# Reading a minibinder interface, mutation by mutation

A protein surface that mixes oily side chains, charges and backbone groups poses a chemical problem: a binder must cover the oily parts while replacing the hydrogen bonds that polar atoms would otherwise make with water. Here that surface belongs to the FAD-binding PCMH-type domain of UDP-N-acetylenolpyruvoylglucosamine reductase from Phenylobacterium zucineum, and the binder is a 94-residue miniprotein. All structures and binding effects described here come from computation, not experiment.

Target sequence: RVGGPADVIFLPEDEDDLAAFLKALPAEVPVTVLGVGSNTLVRDGGVDGVVIRLGKAFAKVEPRGEGRLYAGAAALDAVVAREAGKAGIAGLEFYRGVPGTIGGALVMNAGCYGAETKDVLVEAYALTRAGERLTLSNADLGYSYRKSARAAAEPLIFLGALFEGRPDDPAAIEARMAEITERREKTQPI

Starting binder: QVDLFDALQNNRLVFTSSNLKGGDAFVPLRVRAPDDDDDSNAKLVILPRKNAEKLLREGSVTFEVALQPADSDDDDDVTTVTATLLKDQVVEVF

Folding the sequences together gives this model.
């Protein structure tokens, strides 16, 4: 099979739509999810099979009380950091310095400046290629530096994750994020 | 109206939740250019089952498809066209 631009793009409205599509799609049809740890750049060979683009329904960021915060896989890491800070949830500031989405962070144990995803993750939510729902604990993901053994062993489509930080003054959290912003602009030019 | 393979040279076939409402089955196919026996550039398409059945029964099917330009990053950049597919273009049925 010769690669090229993706022939089919699927735009799921929500998790149920995505699960139903994956269940109905024959297993031999390849699937690629945009914006999950991969840049959207497709080189000359293109993307074989169906491309899935996760929209706004997968980008929600919702405090859940007791220092916890839910973020969808398409949510930007920087947005998660900002919303956690507004909610008085410390520990997620490092996401201000991480480019990309939560889905990518879950695959790569993304981090910077002395913190990484495994430090704050309670559990992740995913679909298998067959459309079966999984809830994966921090331990289940098998994290090491910039790697999840679980994600490497099986194609997973991350839906979102539950994080836990520590209560703190929003002004103190904002100050720490401002410092990270300055470091990022000095050490990681765009 | 256009040949579906030809339309996919510069476009992608778009599926949304409306394509899945009501539990309608679909059939993925690989198709080649009309009047060509070269399978090397075959494209993936997905048909509603009723259209796949019409294709087999009648040798062709014409139906509306949603397309996005292949170089577009805008989910709203979608155009509906009437496209035709011939049974002789089918290389593979999944």
């Amino acid at each position: 099979r010769v690669g090229g631009p993706a022939d089919v793009i699927f735009l799921p409205e929500d998790e149920d739509d995505l699960a139903a599509f994956l269940k109905a799609l024959p297993a031999e049809v390849p699937v690629t999810v945009l914006g999950v740890g991969s840049n959207t750049l497709v080189r000359d060979g293109g993307v074989d099979g169906v491309v899935i683009r996760l929209g706004k329904a997968f980008a929600k960021v919702e405090p859940r009380g007791e220092g916890r915060l839910y973020a969808g896989a398409a949510a930007l890491d920087a947005v998660v950091a900002r919303e956690a800070g507004k909610a008085g949830i410390a520990g997620l500031e490092f996401y201000r310095g991480v480019p990309g989405t939560i889905g990518g962070a879950l695959v790569m144990n993304a981090g910077c400046y002395g913190a990484e995803t495994k430090d704050v993750l309670v559990e992740a939510y995913a679909l298998t290629r067959a459309g079966e729902r999984l809830t994966l604990s921090n331990a289940d993901l098998g994290y090491s530096y910039r790697k999840s053994a679980r994600a490497a062993a099986e194609p997973l489509i991350f839906l979102g994750a539950l994080f836990e930080g520590r209560p703190d003054d929003p002004a103190a959290i904002e100050a720490r994020m401002a410092e990270i912003t300055e470091r990022r602009e000095k050490t990681q030019p765009i | 109206q256009v040949d579906l393979f030809d339309a996919l040279q510069n476009n992608r076939l778009v599926f949304t939740s409306s394509n899945l409402k009501g539990g309608d089955a679909f059939v993925p196919l690989r198709v080649r250019a009309p009047d060509d026996d070269d399978d090397s550039n075959a494209k993936l398409v997905i048909l509603p089952r009723k259209n796949a059945e019409k294709l087999l029964r009648e040798g062709s099917v014409t139906f509306e498809v949603a397309l996005q330009p292949a170089d577009s990053d805008d989910d709203d950049d979608v155009t509906t066209v009437t496209a035709t597919l011939l049974k002789d273009q089918v290389v593979e049925v999944f």

In the starting model, the binder's first strand runs along target residues D7 to L11, hydrogen-bonding backbone to backbone. Other binder segments reach the target's helix around F21 and the neighboring loops. Each round mutates the parent sequence, meaning the best design so far, and is compared with it.

## Round 1: F15S

Binder F15, in the first strand, makes backbone hydrogen bonds with target I9 and L11 and rests its ring against target F10 and F21. With serine in its place, predicted binding is weaker.

S15 keeps the backbone bonds but loses the side-chain packing. A small, polar residue probably leaves those aromatic rings poorly covered, so the backbone bonds seem to be only part of what this position contributes. The parent sequence stays.

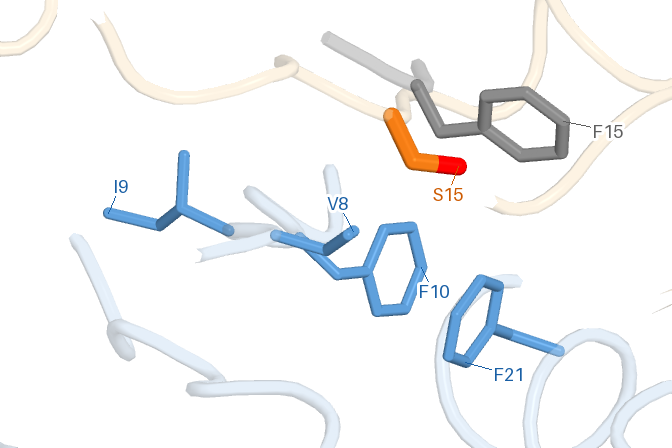
F15S near target V8, I9, F10 and F21, with the old side chain in gray, the new one in orange and target residues in blue. Each close-up shows one of several predicted models, with close polar atoms joined by dashes; the description keeps to bonds found in a majority of the models.

## Round 2: P28A

Binder P28, in the second strand, lies against target P26 and V29. Changing it to alanine is predicted to be neutral.

A28 still touches target P26 but no longer reaches V29, which suggests that the latter contact adds little. Proline is retained.

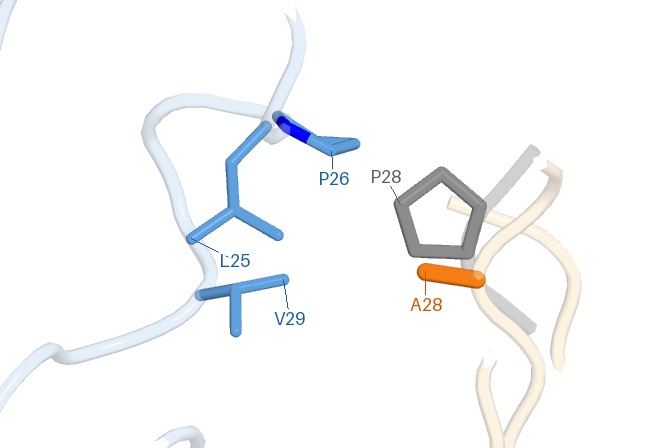
P28A with target L25, P26 and V29.

## Round 3: S72D

S72 sits in a binder loop and only grazes target R53. Aspartate here leaves computed binding essentially level.

An acid near an arginine might suggest a salt bridge, but D72 makes no lasting contact with the target. Binder D75, already paired with R53, now also packs against it, to no evident benefit. The mutation is not kept.

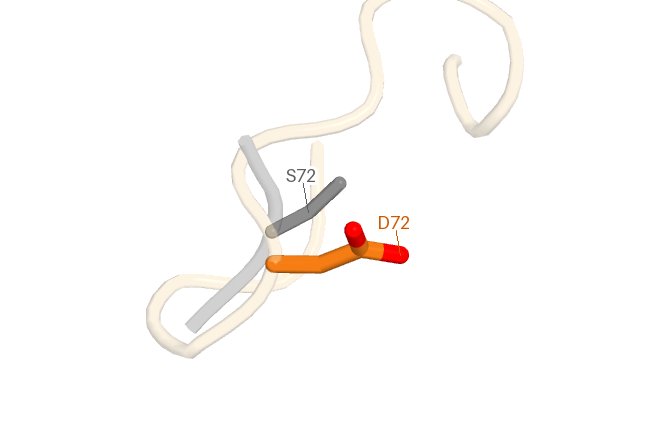
S72D, with no target residue near enough to be drawn.

## Round 4: S40A

Another binder loop residue, S40, brushes target V2. The modelled interaction is about as strong with alanine.

A40 has no persistent partner on the target, so the hydroxyl was probably doing little at the interface. Binder D75 again settles against target R53. The parent sequence is unchanged.

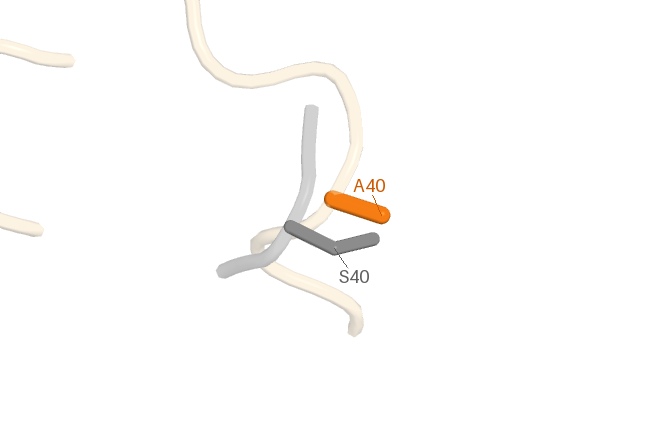
S40A, with no target residue within drawing range.

## Round 5: F15I/K43H

Binder F15 covers target F10 and F21, while K43, in the binder's third strand, forms a salt bridge with target D7. Together, the two mutations are predicted to be neutral.

I15 preserves the backbone bonds and the packing on both rings, and also reaches target V8. H43 gives up the salt bridge and instead touches target G3, hydrogen-bonding to its backbone. Compared with serine, isoleucine suggests that position 15 needs hydrophobic bulk more than aromaticity, although opposing effects could be cancelling in this pair. Neither mutation is carried forward.

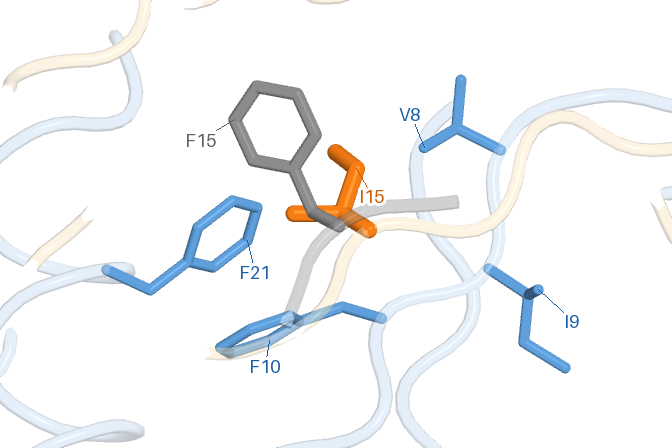
F15I beside target V8, I9, F10 and F21.

## Round 6: L44M/V93I

Binder L44, in the third strand, packs against target D7, V8 and G49 and makes a backbone hydrogen bond to D7. Binder V93, in the last strand, has no regular target contact. Computed binding goes down when both are replaced.

M44 touches target D48 and G49 but loses D7 and V8, while I93 remains off the interface. Next to it, binder F94 loses target P26 and E28. Methionine may fit less well than branched leucine, but V93I could also be shifting the chain's end. Both are discarded.

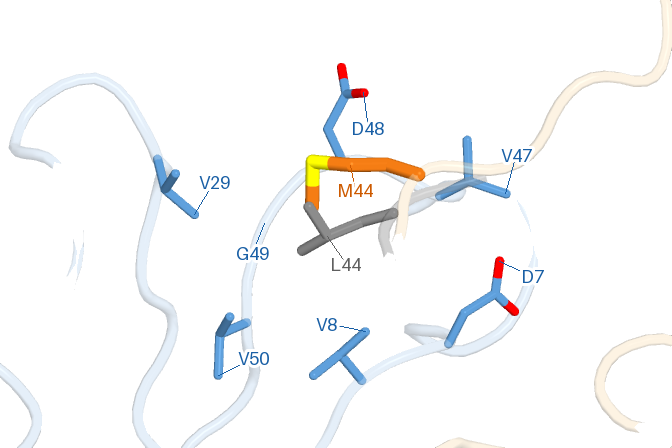
L44M among target D7, V8, V29 and V47 to V50.

## Round 7: R30Q/A70N

Binder R30, in the second strand, has no stable target partner, and loop residue A70 only skims target P5. With this pair, predicted binding is much weaker.

Neither Q30 nor N70 makes a steady contact. Elsewhere, binder F26 loses target L25 but gains backbone bonding with target A24, and binder F94 loses target P26 and V29. These shifts do not explain so large a drop, nor show which mutation causes it. The parent sequence stands.

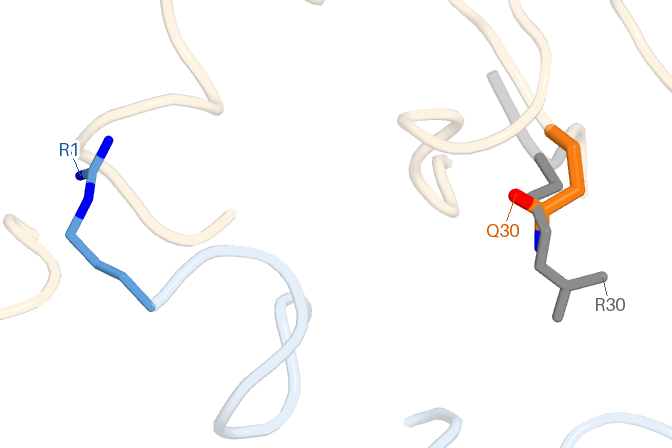
R30Q with target R1.

## Round 8: F15L/A70R

The starting residues are again binder F15, on target F10 and F21, and binder A70, at the fringe of target P5. The modelled interaction gets stronger.

L15 holds the backbone bonds to target I9 and L11 and packs against V8 as well as F10 and F21. R70 reaches out of its loop to form a salt bridge with target D7. Binder F26 also gains backbone bonding with target A24, while binder F94 lets go of target P26 and V29. A well-fitting aliphatic side chain and a new charge pair are both plausible causes, and their shares cannot be separated. F15L/A70R becomes the parent sequence.

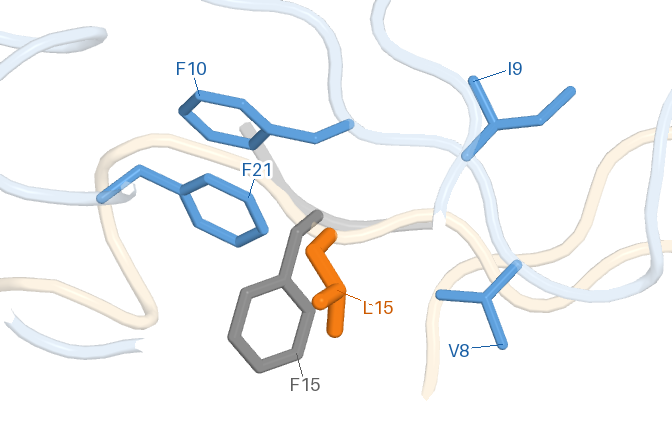
F15L against target V8, I9, F10 and F21.

## Round 9: L13R/R70M

Binder L13, in the first strand, makes backbone hydrogen bonds with target D7 and I9 and packs on V8. Binder R70 supplies the salt bridge to D7. The double mutation is predicted to be strongly deleterious.

R13 merely touches target I9, with the backbone bonds and V8 packing gone. M70 rests on target P5 and has no charge to offer D7. Putting arginine against a hydrophobic patch may unseat the strand, although the lost salt bridge could contribute too. Both mutations are dropped.

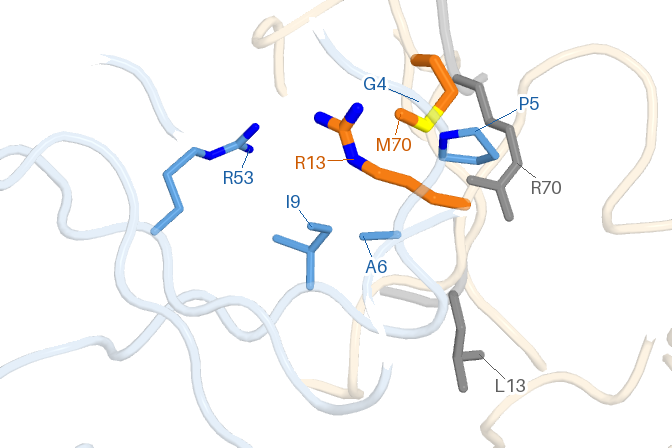
L13R/R70M with target G4, P5, A6, I9 and R53, the old binder laid onto the new pose.

## Round 10: L20H/D73N

L20, in the binder's second helix, packs against target F10 and F21. Binder loop residue D73 now has only a glancing contact with target R53. Computed binding hardly moves with the two changes.

H20 keeps both aromatic partners, adds target D17 and A20, and hydrogen-bonds to D17. N73 has no steady contact. More contacts need not mean stronger predicted binding: the cost of stripping water from histidine may offset its new bond. The parent sequence remains as it was.

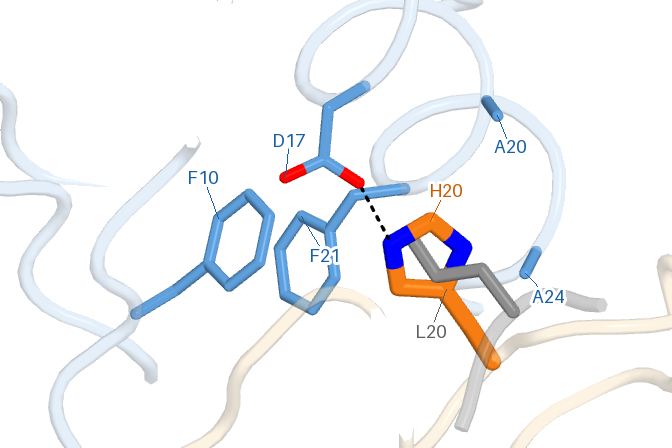
L20H with target F10, D17, A20, F21 and A24.

## Round 11: R70K

Binder R70, paired with target D7, is replaced by the other long, positive residue. The swap is predicted to be neutral.

K70 forms the same salt bridge. Because this mutation comes alone, it suggests that arginine's particular head group is dispensable as long as a positive charge reaches D7. Arginine stays in the parent sequence.

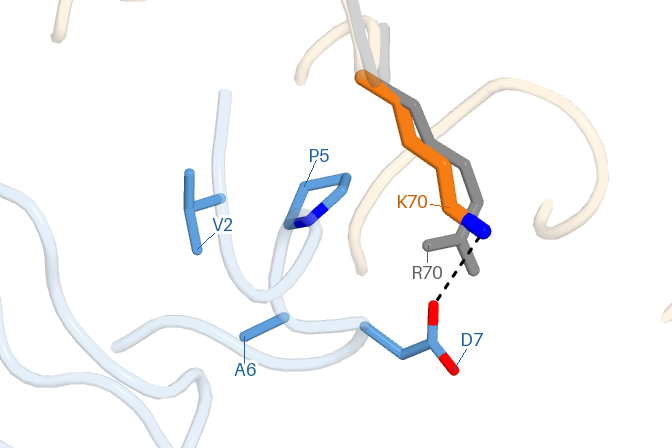
R70K near target V2, P5, A6 and D7.

## Round 12: K43Y/R70F

In the current parent sequence, binder K43 only brushes target D7, while binder R70 forms the salt bridge. With both made aromatic, the modelled interaction gets weaker.

Y43 packs on target A6, and F70 lies against D7. A phenyl ring cannot compensate a carboxylate's charge, so the missing ion pair is a likely cause, though the tyrosine's effect is not isolated. Neither mutation is adopted.

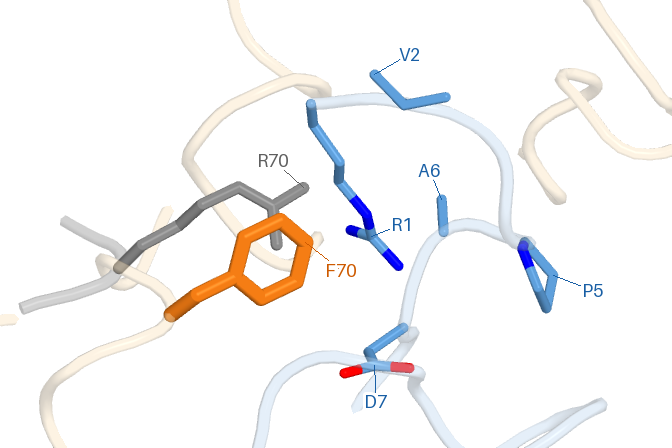
R70F near target R1, V2, P5, A6 and D7.

## Round 13: D24S

Binder D24, in a loop, makes only fleeting contact with target A24. Serine leaves predicted binding much the same.

S24 has no regular target partner. Binder R12 and K43 gain packing on target D7, without apparent benefit. Like the binder serines mutated earlier, this position seems peripheral, and the aspartate is retained.

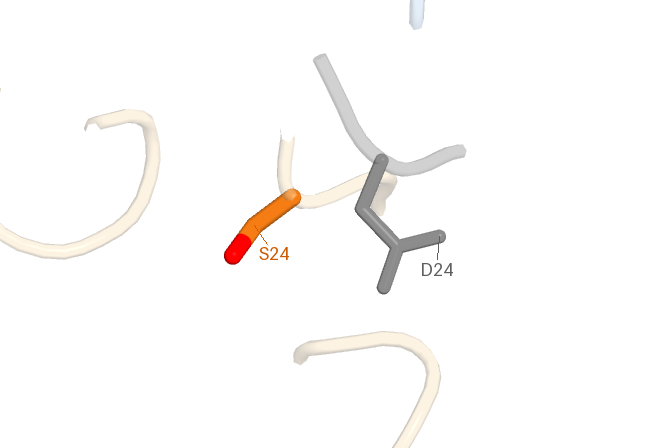
D24S, with no target residue close enough to appear.

## Round 14: L20V

Binder L20, which leans on target F10 and F21, is shortened to valine. Computed binding goes up.

V20 keeps both rings as partners and adds target A20. No other mutation accompanies it, so the gain belongs to this one. The compact side chain may let the binder's helix sit more snugly. Histidine also reached target A20 without a gain, so fit and nonpolar character probably matter more than that contact alone. L20V joins the parent sequence.

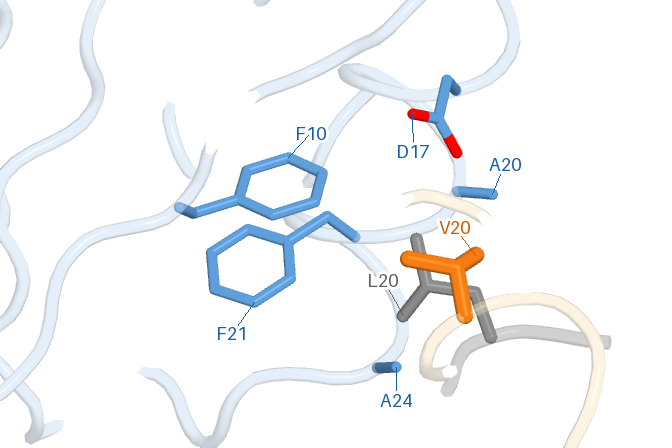
L20V with target F10, D17, A20, F21 and A24.

## Round 15: V14N

Binder V14, in the first strand, packs against target I9 and L11. With asparagine there, predicted binding is far weaker.

N14 still touches target I9 but loses L11, and a backbone hydrogen bond gained between binder D73 and target R53 does not make up the difference. Valine favors strands and suits oily neighbors, whereas asparagine is polar and a poorer strand former. Either property could underlie the loss. Valine stays.

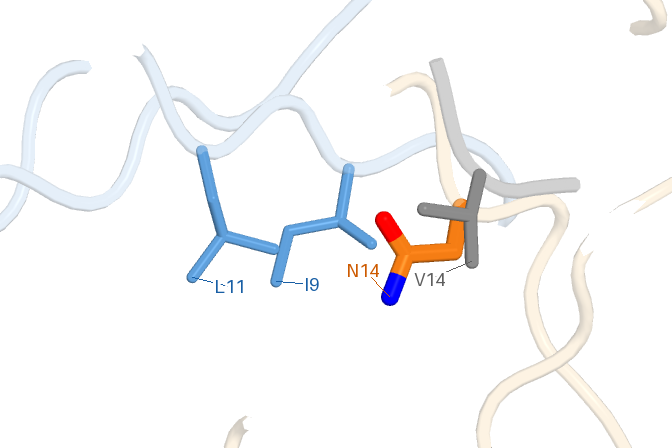
V14N next to target I9 and L11.

## The resulting design

The best design overall carries F15L/L20V/A70R. Its interface is predicted with confidence, and its computed binding is stronger than that of the starting binder.

Final binder: QVDLFDALQNNRLVLTSSNVKGGDAFVPLRVRAPDDDDDSNAKLVILPRKNAEKLLREGSVTFEVALQPRDSDDDDDVTTVTATLLKDQVVEVF

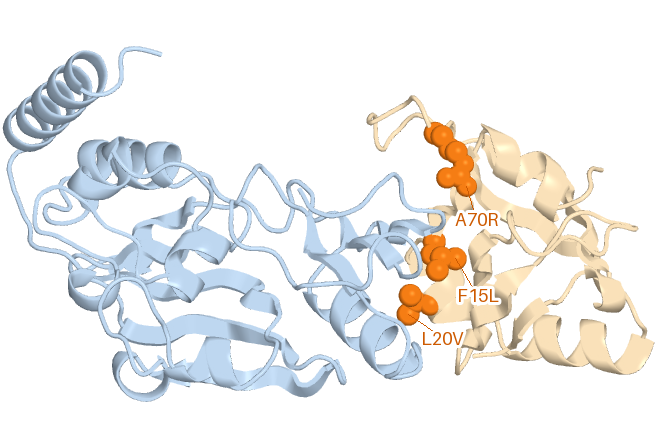
The whole final complex, with the target in pale blue, the binder in pale orange and side chains that differ from the start as orange spheres.

## What this target wants from a binder

The predictions favor a binder strand that hydrogen-bonds to the backbone of target D7, I9 and L11 and carries hydrophobic side chains on both faces. Binder L13 covers target V8, binder V14 covers target I9 and L11, and binder L15 fits against target V8, F10 and F21. Beside them, the models prefer compact valine to leucine at binder position 20.

Around this core, they favor a long, positive side chain at binder position 70 to meet target D7, with arginine and lysine about equal. Leucine at binder position 44 appears worth keeping, though it was changed only in a pair. Binder F26 on target F21 and A24, and binder D75 paired with target R53, are present in both the starting and final models but were never mutated.

The predictions argue against polar residues at binder positions 14 and 15. With less certainty, because the mutations came in pairs, they also argue against arginine at 13, uncharged replacements for R70, and R30Q/A70N. The changes tried at binder positions 24, 28, 40 and 72 make little computed difference, so the strand and its immediate neighbors deserve the most care.